Designing a minibinder against a DUF385 domain-containing protein

The site on this DUF385 domain-containing protein from Litorivivens poses a mixed chemical problem. Leucine, methionine and tyrosine side chains lie alongside flexible, positively charged lysines and an arginine, so a binder faces both greasy surface and groups that are costly to take out of water. The structures and binding effects described here may be plausible, but all are computed rather than measured.

Target sequence: MANKYSDTAIRMNFLVKPLLRSPLHWLMSSNVALIRFKGRKSGKAFETPVAYTKFDNEFLIGLSETHNRQWWRNYREPWPLQLKYKRRWLEGEAHWLEPGSDAYRQSFDRIFKRVSYLPKIYKVYDFDAAQGLTDAQLQVLLDNGSGMVRFLAKPVAN

Starting minibinder, 71 residues: SGLSNDEQDAIIERIEEPLGELLSKTLDVVIDTLRAKGASRKEIDAGVDAVAAVFNPFFSVLNAQLAALDQ

Here is the predicted structure of the unmutated complex.
């Protein structure tokens, strides 16, 4: 299943693969990137589009319906990932954030403060940036199977 | 004809910013309206998903048009 998509195909994917992606991946193309990785056991190469929110070299990749997705399972421990940011493949490592952990909660709080419509996409309807994510809102994320993969890009060489 | 990468990115951001604002406001109106009518949580969730699905083609078409201008 190596390299299913080109840059042109990544843009066309918003029209043809709704079942493979949550609605989150379809909304903001400037915050959608192709990632590629090798499976930990199989060694097979995979590529898939993901939605992200960028904080310098940190990319927070939100997921929905995580029970129905397999690729994040490679990232229960830190594992290599490549992410195409605009026109460049960035190298780095990604790590699945344990649902309900402090890191998980902080990650959703950060993206919700950055992108005003995003809480509603995750079915968190009363998010208040001054208050931050509440315990009840965190439970909505957990009940809905929302996930987070944190990617740290290596510095880019000149 | 030949836009730099920075110029392309700036154009995309200028167009996508109002779309994101419209999406946020549309979601607010849909959620508030459904709540006022006593809609269930499941109905509100479905309404949000429906709005998101409507907005997705706008972003897809825009990016396809910008890619065509680049080549």
């Amino acid at each position: 299943m190596a390299n299913k998509y080109s840059d042109t195909a990544i843009r066309m994917n918003f029209l043809v693969k709704p079942l493979l992606r949550s609605p989150l991946h379809w909304l903001m193309s400037s915050n959608v990137a192709l990632i590629r990785f090798k499976g930990r056991k199989s060694g097979k190469a995979f590529e898939t589009p993901v939605a992200y929110t960028k904080f310098d070299n940190e990319f927070l990749i939100g997921l929905s319906e995580t029970h129905n997705r397999q690729w994040w399972r490679n990232y229960r421990e830190p594992w290599p990932l490549q992410l195409k940011y605009k026109r460049r493949w960035l190298e780095g490592e990604a790590h699945w954030l344990e649902p309900g952990s402090d890191a998980y909660r902080q990650s959703f709080d950060r993206i919700f403060k950055r992108v005003s419509y995003l809480p509603k996409i995750y079915k968190v309807y009363d998010f208040d940036a001054a208050q931050g994510l509440t315990d009840a809102q965190l439970q909505v994320l957990l009940d809905n199977g929302s996930g987070m993969v944190r990617f740290l890009a290596k510095p880019v060489a000149n | 004809s030949g836009l730099s990468n920075d110029e392309q990115d700036a154009i995309i951001e200028r167009i996508e910013e109002p779309l994101g604002e419209l999406l946020s406001k549309t979601l607010d109106v849909v959620i508030d309206t459904l709540r006022a009518k006593g809609a269930s949580r499941k109905e509100i969730d479905a309404g949000v998903d429906a709005v998101a699905a409507v907005f997705n083609p706008f972003f897809s078409v825009l990016n396809a048009q910008l890619a065509a201008l680049d080549q």

The binder uses two helices. On the first, Asp9 pairs with target Lys86 and Arg87, Leu23 rests against target Leu27 and Tyr117, and Asp28 pairs with target Lys120. On the second, Arg41, Asp45, Val48 and Asp49 gather around the target loop bearing Lys123 and Tyr125. Every substitution is in the binder, and each candidate is built from and compared with the current lead.

The first candidate combines p.Arg41His and p.Val48Met and is predicted to be strongly deleterious. In the starting design, Arg41 hydrogen-bonds to the backbone of target Lys123 and leans on Tyr125, while binder Val48 nestles against both. The variant has no reliable bound model. Histidine may lack the reach, or methionine may crowd the loop, but their effects cannot be separated.

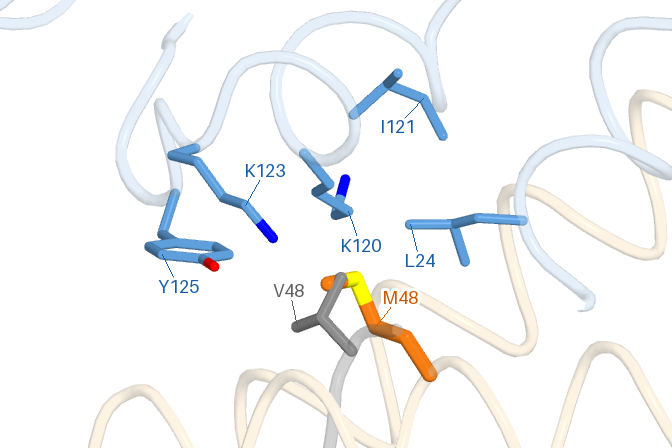
Close-up of p.Val48Met, with the old side chain gray, the new one orange, and target residues including Lys123 and Tyr125 blue. Throughout, dashed lines are the polar contacts of just the one model drawn; the description keeps to bonds found in a majority of the models.

With p.Glu13Gln, on the first helix, the prediction is neutral. Glu13 only grazes target Lys86, and glutamine finds no lasting partner, so this charge seems to contribute little in the starting pose.

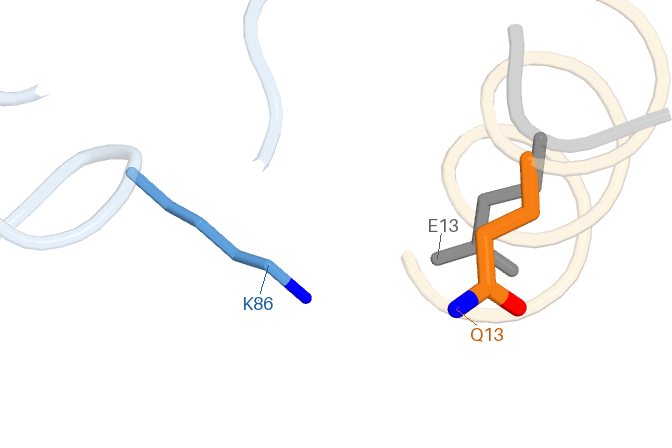
The p.Glu13Gln substitution beside target Lys86.

Pairing p.Glu16Tyr with p.Arg41Asp is expected to hurt. Binder position 16 trades its hydrogen bond to target Ser30 for simple packing, and Asp41 keeps none of arginine's hold on target Lys123 and Tyr125. The binder shifts, and its Val48 comes away from target Lys123. Either lost hydrogen bond could contribute.

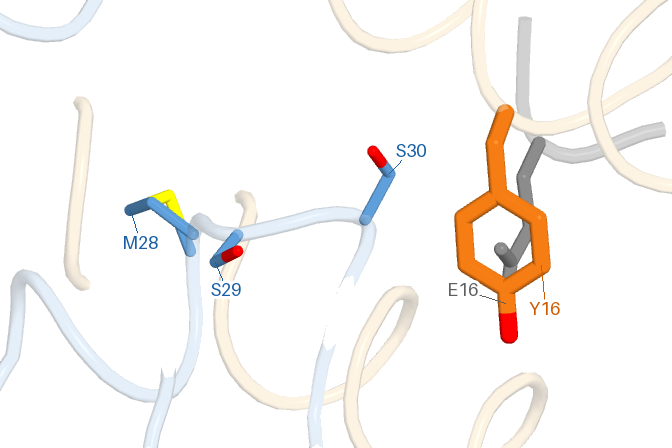
A view of p.Glu16Tyr with target Met28, Ser29 and Ser30.

The candidate carrying p.Asp28Ala and p.Asp49Phe ranks far lower. In the current lead, these aspartates form salt bridges with target Lys120 and Lys123, respectively. Neither replacement can balance a lysine's charge, which may be why the variant cannot be placed on the target with any certainty.

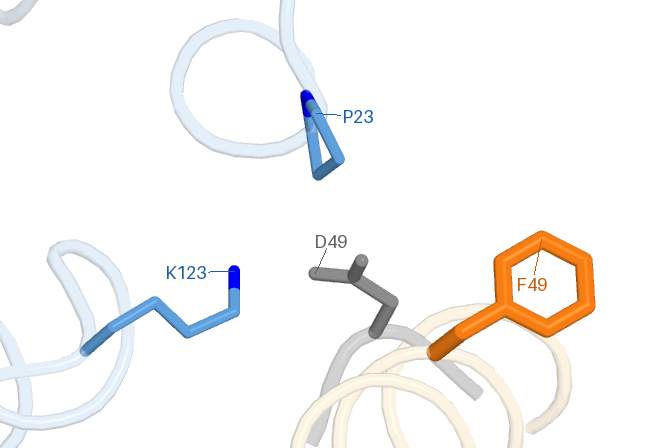
The p.Asp49Phe substitution near target Pro23 and Lys123, with the variant laid onto the earlier design's pose.

Together, p.Glu16Leu and p.Arg41Met are predicted to diminish binding. Leu16 still touches target Ser30 and Met41 still touches target Tyr125, but the hydrogen bonds from both positions disappear. The pose also moves, breaking the salt bridge from binder Arg35 to target Asp126. Nonpolar contact apparently does not make up for the polar interactions lost.

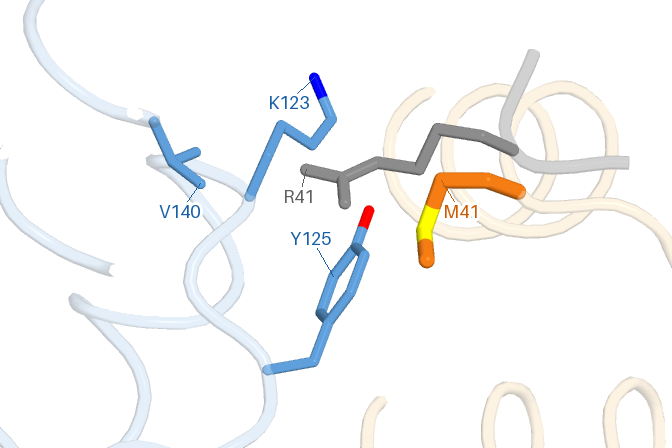
Close-up of p.Arg41Met with target Lys123, Tyr125 and Val140.

On its own, p.Asp45Leu is far inferior by the score. Asp45 lies against target Lys123 and hydrogen-bonds to Tyr125. Leucine has a similar branched shape but no charge or hydrogen-bond acceptor, and no trustworthy complex emerges. That points to the carboxylate as the useful feature.

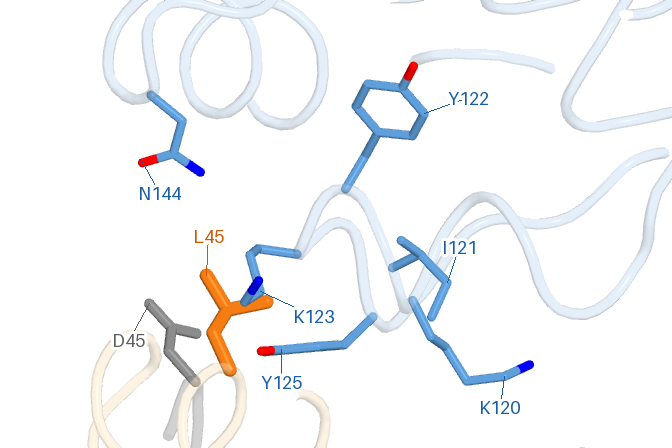
The p.Asp45Leu variant laid onto the earlier design's pose, among target residues including Lys123, Tyr125 and Asn144.

A candidate with p.Arg41Tyr and p.Ala52Leu is expected to hurt badly. It removes the arginine that reaches the backbone of target Lys123 and enlarges an alanine that just brushes target Leu27 and Ile121. Bulk at either site might be responsible, but the predicted placement is too uncertain to tell.

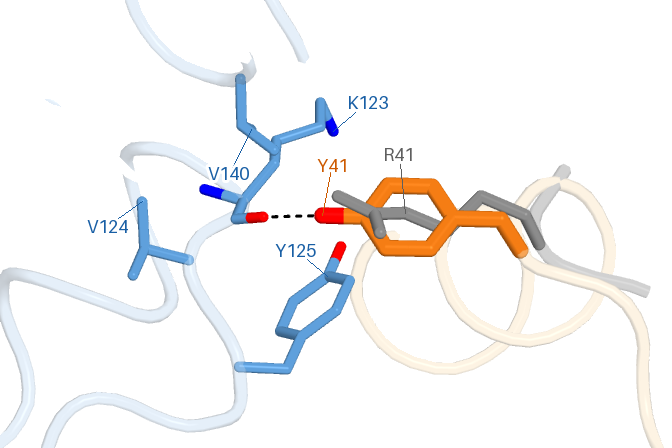
A view of p.Arg41Tyr with target Lys123, Val124, Tyr125 and Val140.

The combination of p.Asp49Asn and p.Ala52Val ranks lower. Asn49 offers target Lys123 a hydrogen bond in place of a salt bridge, while Val52 makes only glancing contact with target Pro23 and Ile121. A likely reading is that charge pairing is surrendered for almost no new packing.

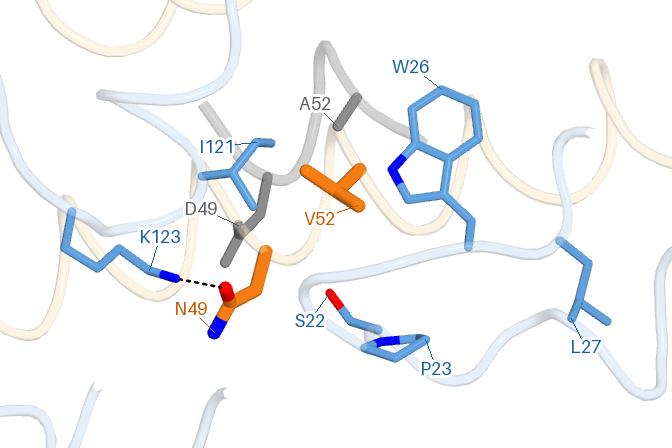
The p.Ala52Val and p.Asp49Asn substitutions with target residues including Pro23, Leu27, Ile121 and Lys123.

Introducing p.Asp9Glu and p.Ser24Asp on the first helix is predicted to boost binding. Glu9 preserves the salt bridges to target Lys86 and Arg87. Where Ser24 merely rests on target Tyr117, Asp24 also hydrogen-bonds to target Ser116 and pairs with Lys120. As the pose adjusts, binder Asp6 and Glu13 form salt bridges with target Arg87 and Lys86, respectively, and binder Asp70 meets target Lys84. The added acid is an attractive explanation, although neither substitution is tested alone. Both are carried forward in the current lead.

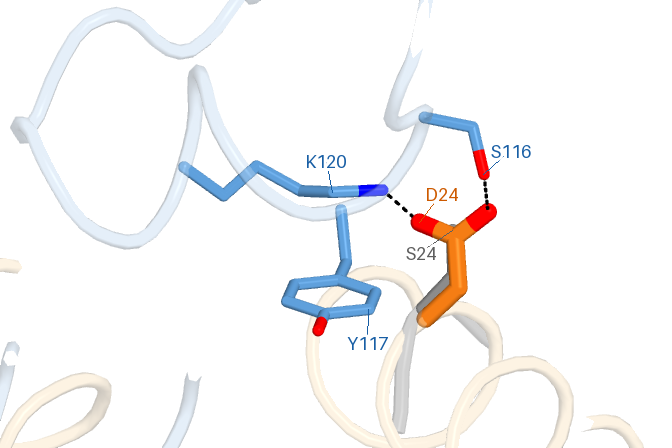
Close-up of p.Ser24Asp with target Ser116, Tyr117 and Lys120.

Near the end of the second helix, p.Ala67Glu is predicted to be neutral and is not kept. The pose moves, but neither alanine nor glutamate engages the target consistently. Extra negative charge seems to achieve little without a partner.

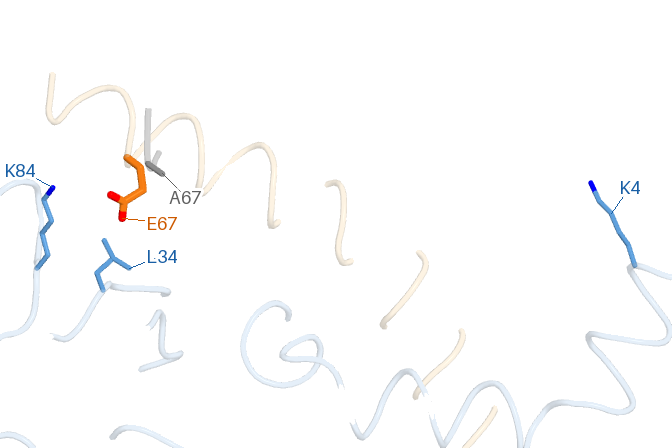
The p.Ala67Glu substitution with target Lys4, Leu34 and Lys84.

The single substitution p.Val48Tyr is predicted to diminish binding sharply. Valine fits against target Lys123 and Tyr125, whereas the tyrosine variant yields no dependable arrangement. The space probably suits only a compact side chain, which would also fit the earlier candidate containing Met48.

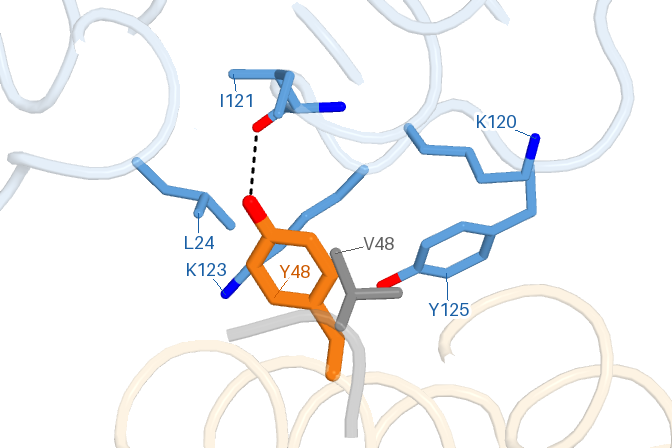
A view of p.Val48Tyr with target Leu24, Lys120, Ile121, Lys123 and Tyr125.

For p.Ser60Tyr, the ranking is essentially unchanged. Ser60 has no regular contact with the target, while the tyrosine ring lies against target Leu15, Val16 and Leu19. Covering hydrophobic surface often helps, so the contacts do not explain this result. Serine stays.

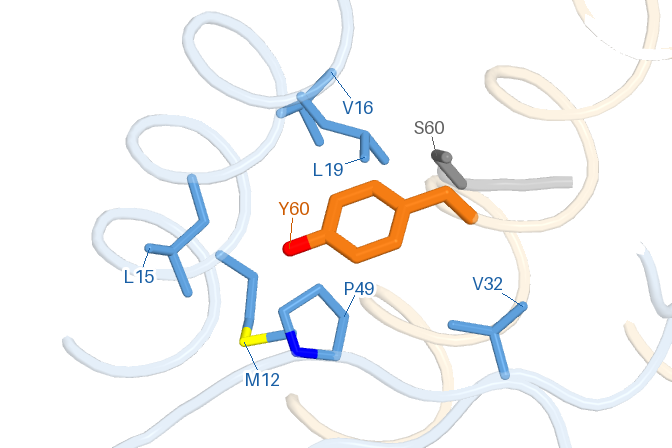
The p.Ser60Tyr substitution near target Leu15, Val16 and Leu19, with the old binder laid onto the new pose.

The p.Leu66Lys candidate is superior by the score. Leu66, late in the second helix, has no persistent partner, but lysine donates a hydrogen bond to the backbone of target Ser30. Its long, amine-tipped side chain plausibly secures this end of the helix, even though a salt bridge between binder Asp70 and target Lys84 is lost. Lys66 joins Glu9 and Asp24 in the current lead.

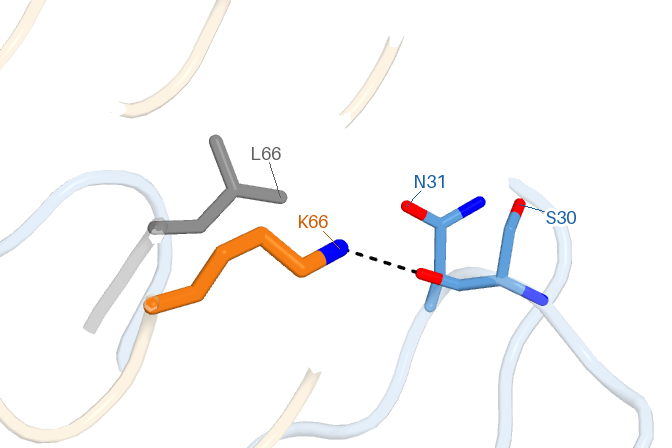
Close-up of p.Leu66Lys with target Ser30 and Asn31.

In the second helix, p.Phe59Val is predicted to be deleterious. Phe59 covers target Met28 in the current lead, whereas valine scarcely reaches target Leu27. The binder repositions, and its Asn56 also loses target Met28. The large ring appears to fill space that valine cannot.

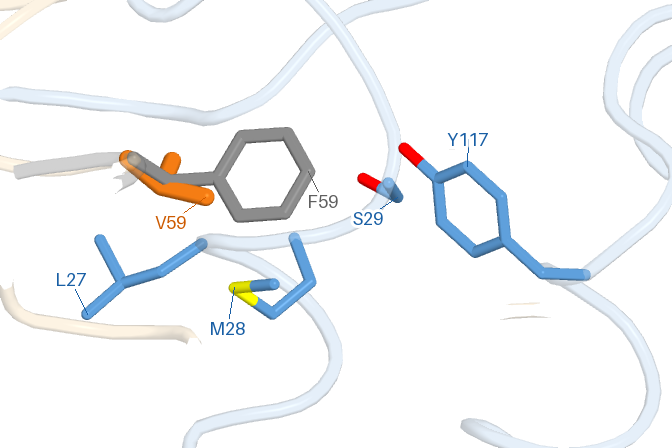
The p.Phe59Val substitution with target Leu27, Met28, Ser29 and Tyr117.

A candidate bearing p.Arg41Lys and p.Asn63Asp ranks about level with the current lead and is not adopted. Lys41 keeps the hydrogen bond to the backbone of target Lys123 but gives up Tyr125. Binder position 63 loosens its contact with target Val32, and binder Asp70 gains a salt bridge to target Arg87. A long, positive donor may be enough at position 41, though gains and losses could be cancelling.

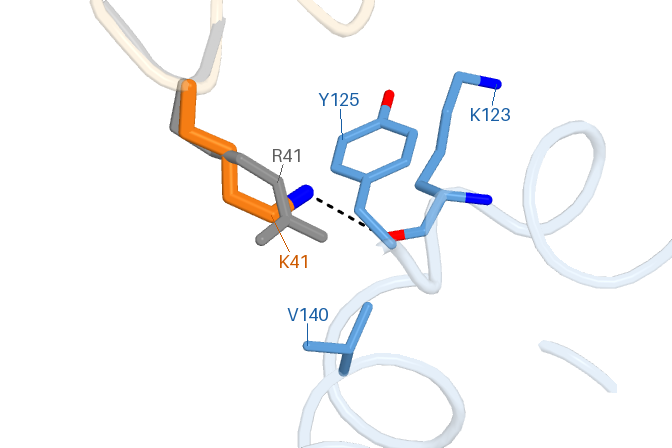
A view of p.Arg41Lys with target Lys123, Tyr125 and Val140, with the old binder laid onto the new pose.

The p.Glu9Trp substitution is expected neither to help nor to hurt. Tryptophan stays against target Lys86 but forfeits the salt bridges to it and Arg87. Meanwhile, binder Ser60 meets target Leu20, and binder Asp70 hydrogen-bonds to the backbone of target Arg87. These gains may compensate, or the original bridges may be worth little. Glu9 remains.

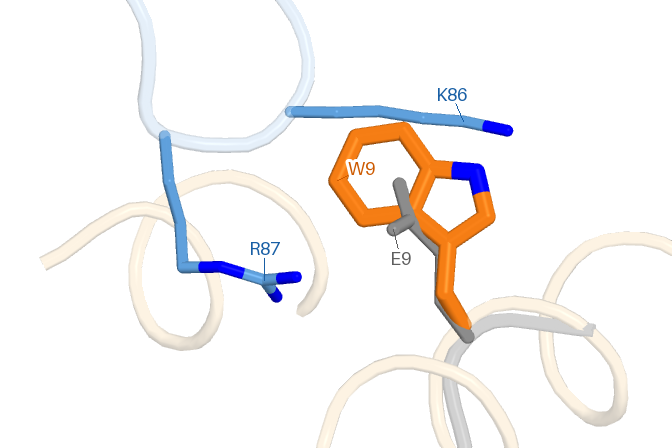
Close-up of p.Glu9Trp with target Lys86 and Arg87.

With p.Asp45Ile, the design ranks far lower. Isoleucine touches target Lys123 and Tyr125 but cannot hydrogen-bond to the tyrosine. Binder Arg41 and Val48 lose packing against target Tyr125 and Lys123, respectively, and a backbone hydrogen bond between binder Asp24 and target Lys120 disappears. New contacts from binder Phe59 to target Ser30 and binder Asp70 to target Arg87 apparently cannot compensate.

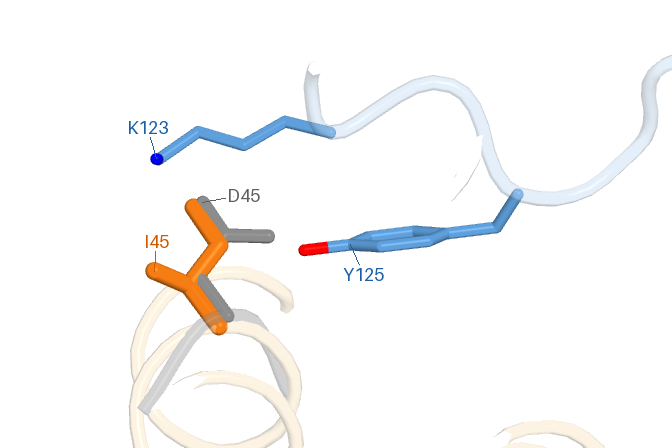
The p.Asp45Ile substitution beside target Lys123 and Tyr125, with the old binder laid onto the new pose.

Combining p.Asp49Leu with p.Ala64Leu gives a candidate that is inferior by the score. Ala64 only skims target Met12, whereas Leu64 settles against both Met12 and Leu15. Binder Leu49 finds target Leu24, but the salt bridge to target Lys123 is gone, as is binder Val48's contact with that lysine. As with the other replacements of Asp49, the missing charge is a reasonable suspect.

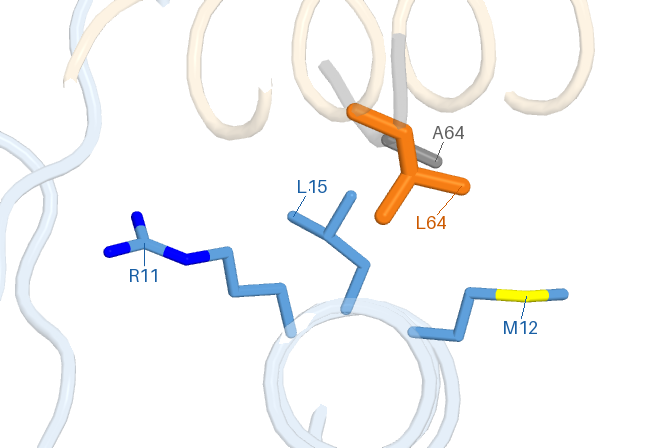
A view of p.Ala64Leu with target Arg11, Met12 and Leu15.

The p.Asp45Trp candidate is predicted to be strongly deleterious. Tryptophan lies against target Lys123 and Tyr125 without aspartate's hydrogen bond, and binder Arg41 loses its hold on both. Since leucine, isoleucine and tryptophan all fare so poorly, the carboxylate probably helps organize this whole patch.

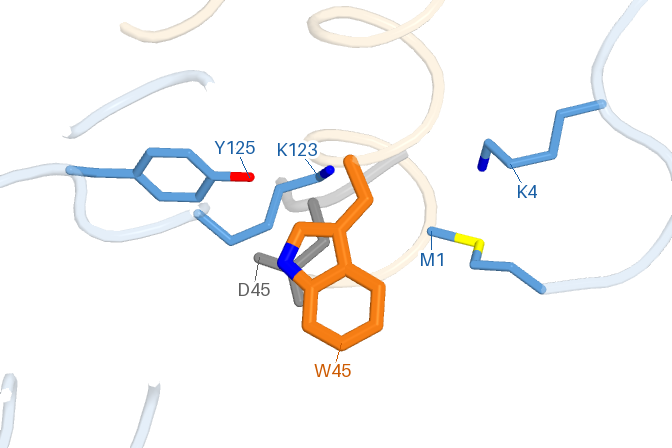
Close-up of p.Asp45Trp with target Met1, Lys4, Lys123 and Tyr125.

The best design overall carries p.Asp9Glu, p.Ser24Asp and p.Leu66Lys. It ranks far higher than the starting design, and its interface is predicted with confidence.

Final sequence: SGLSNDEQEAIIERIEEPLGELLDKTLDVVIDTLRAKGASRKEIDAGVDAVAAVFNPFFSVLNAQKAALDQ

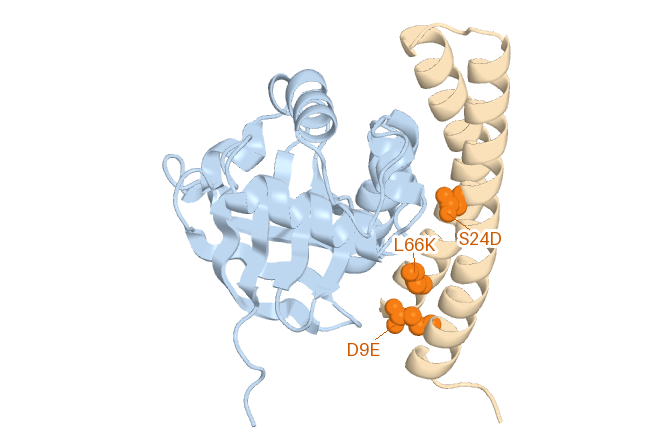
The whole final complex, with the target pale blue, the binder pale orange, and side chains that differ from the start as orange spheres.

The predictions most clearly favor a close match to the target's Lys123 and Tyr125 loop, with aspartate at binder position 45 and compact valine at 48. They also favor an acid at 49 and a long, positive hydrogen-bond donor at 41, though that evidence comes only from paired substitutions. With the same caveat, acids at binder positions 24 and 28 suit target Lys120, and glutamate is preferred to leucine or tyrosine at binder position 16. A large hydrophobic side chain such as phenylalanine at 59 covers target Met28, and lysine at 66 reaches the backbone of target Ser30.

The changes to avoid, by these predictions, are hydrophobic residues at binder position 45, added bulk at 48, a smaller side chain at 59, and removal of the acids facing target Lys120 and Lys123. Binder positions 9, 13, 60 and 67 tolerate the substitutions tried. Extra hydrophobic contact around target Leu15 brings no evident predicted gain, so the favored approach is to preserve the existing packing and add polar groups where they have a specific partner.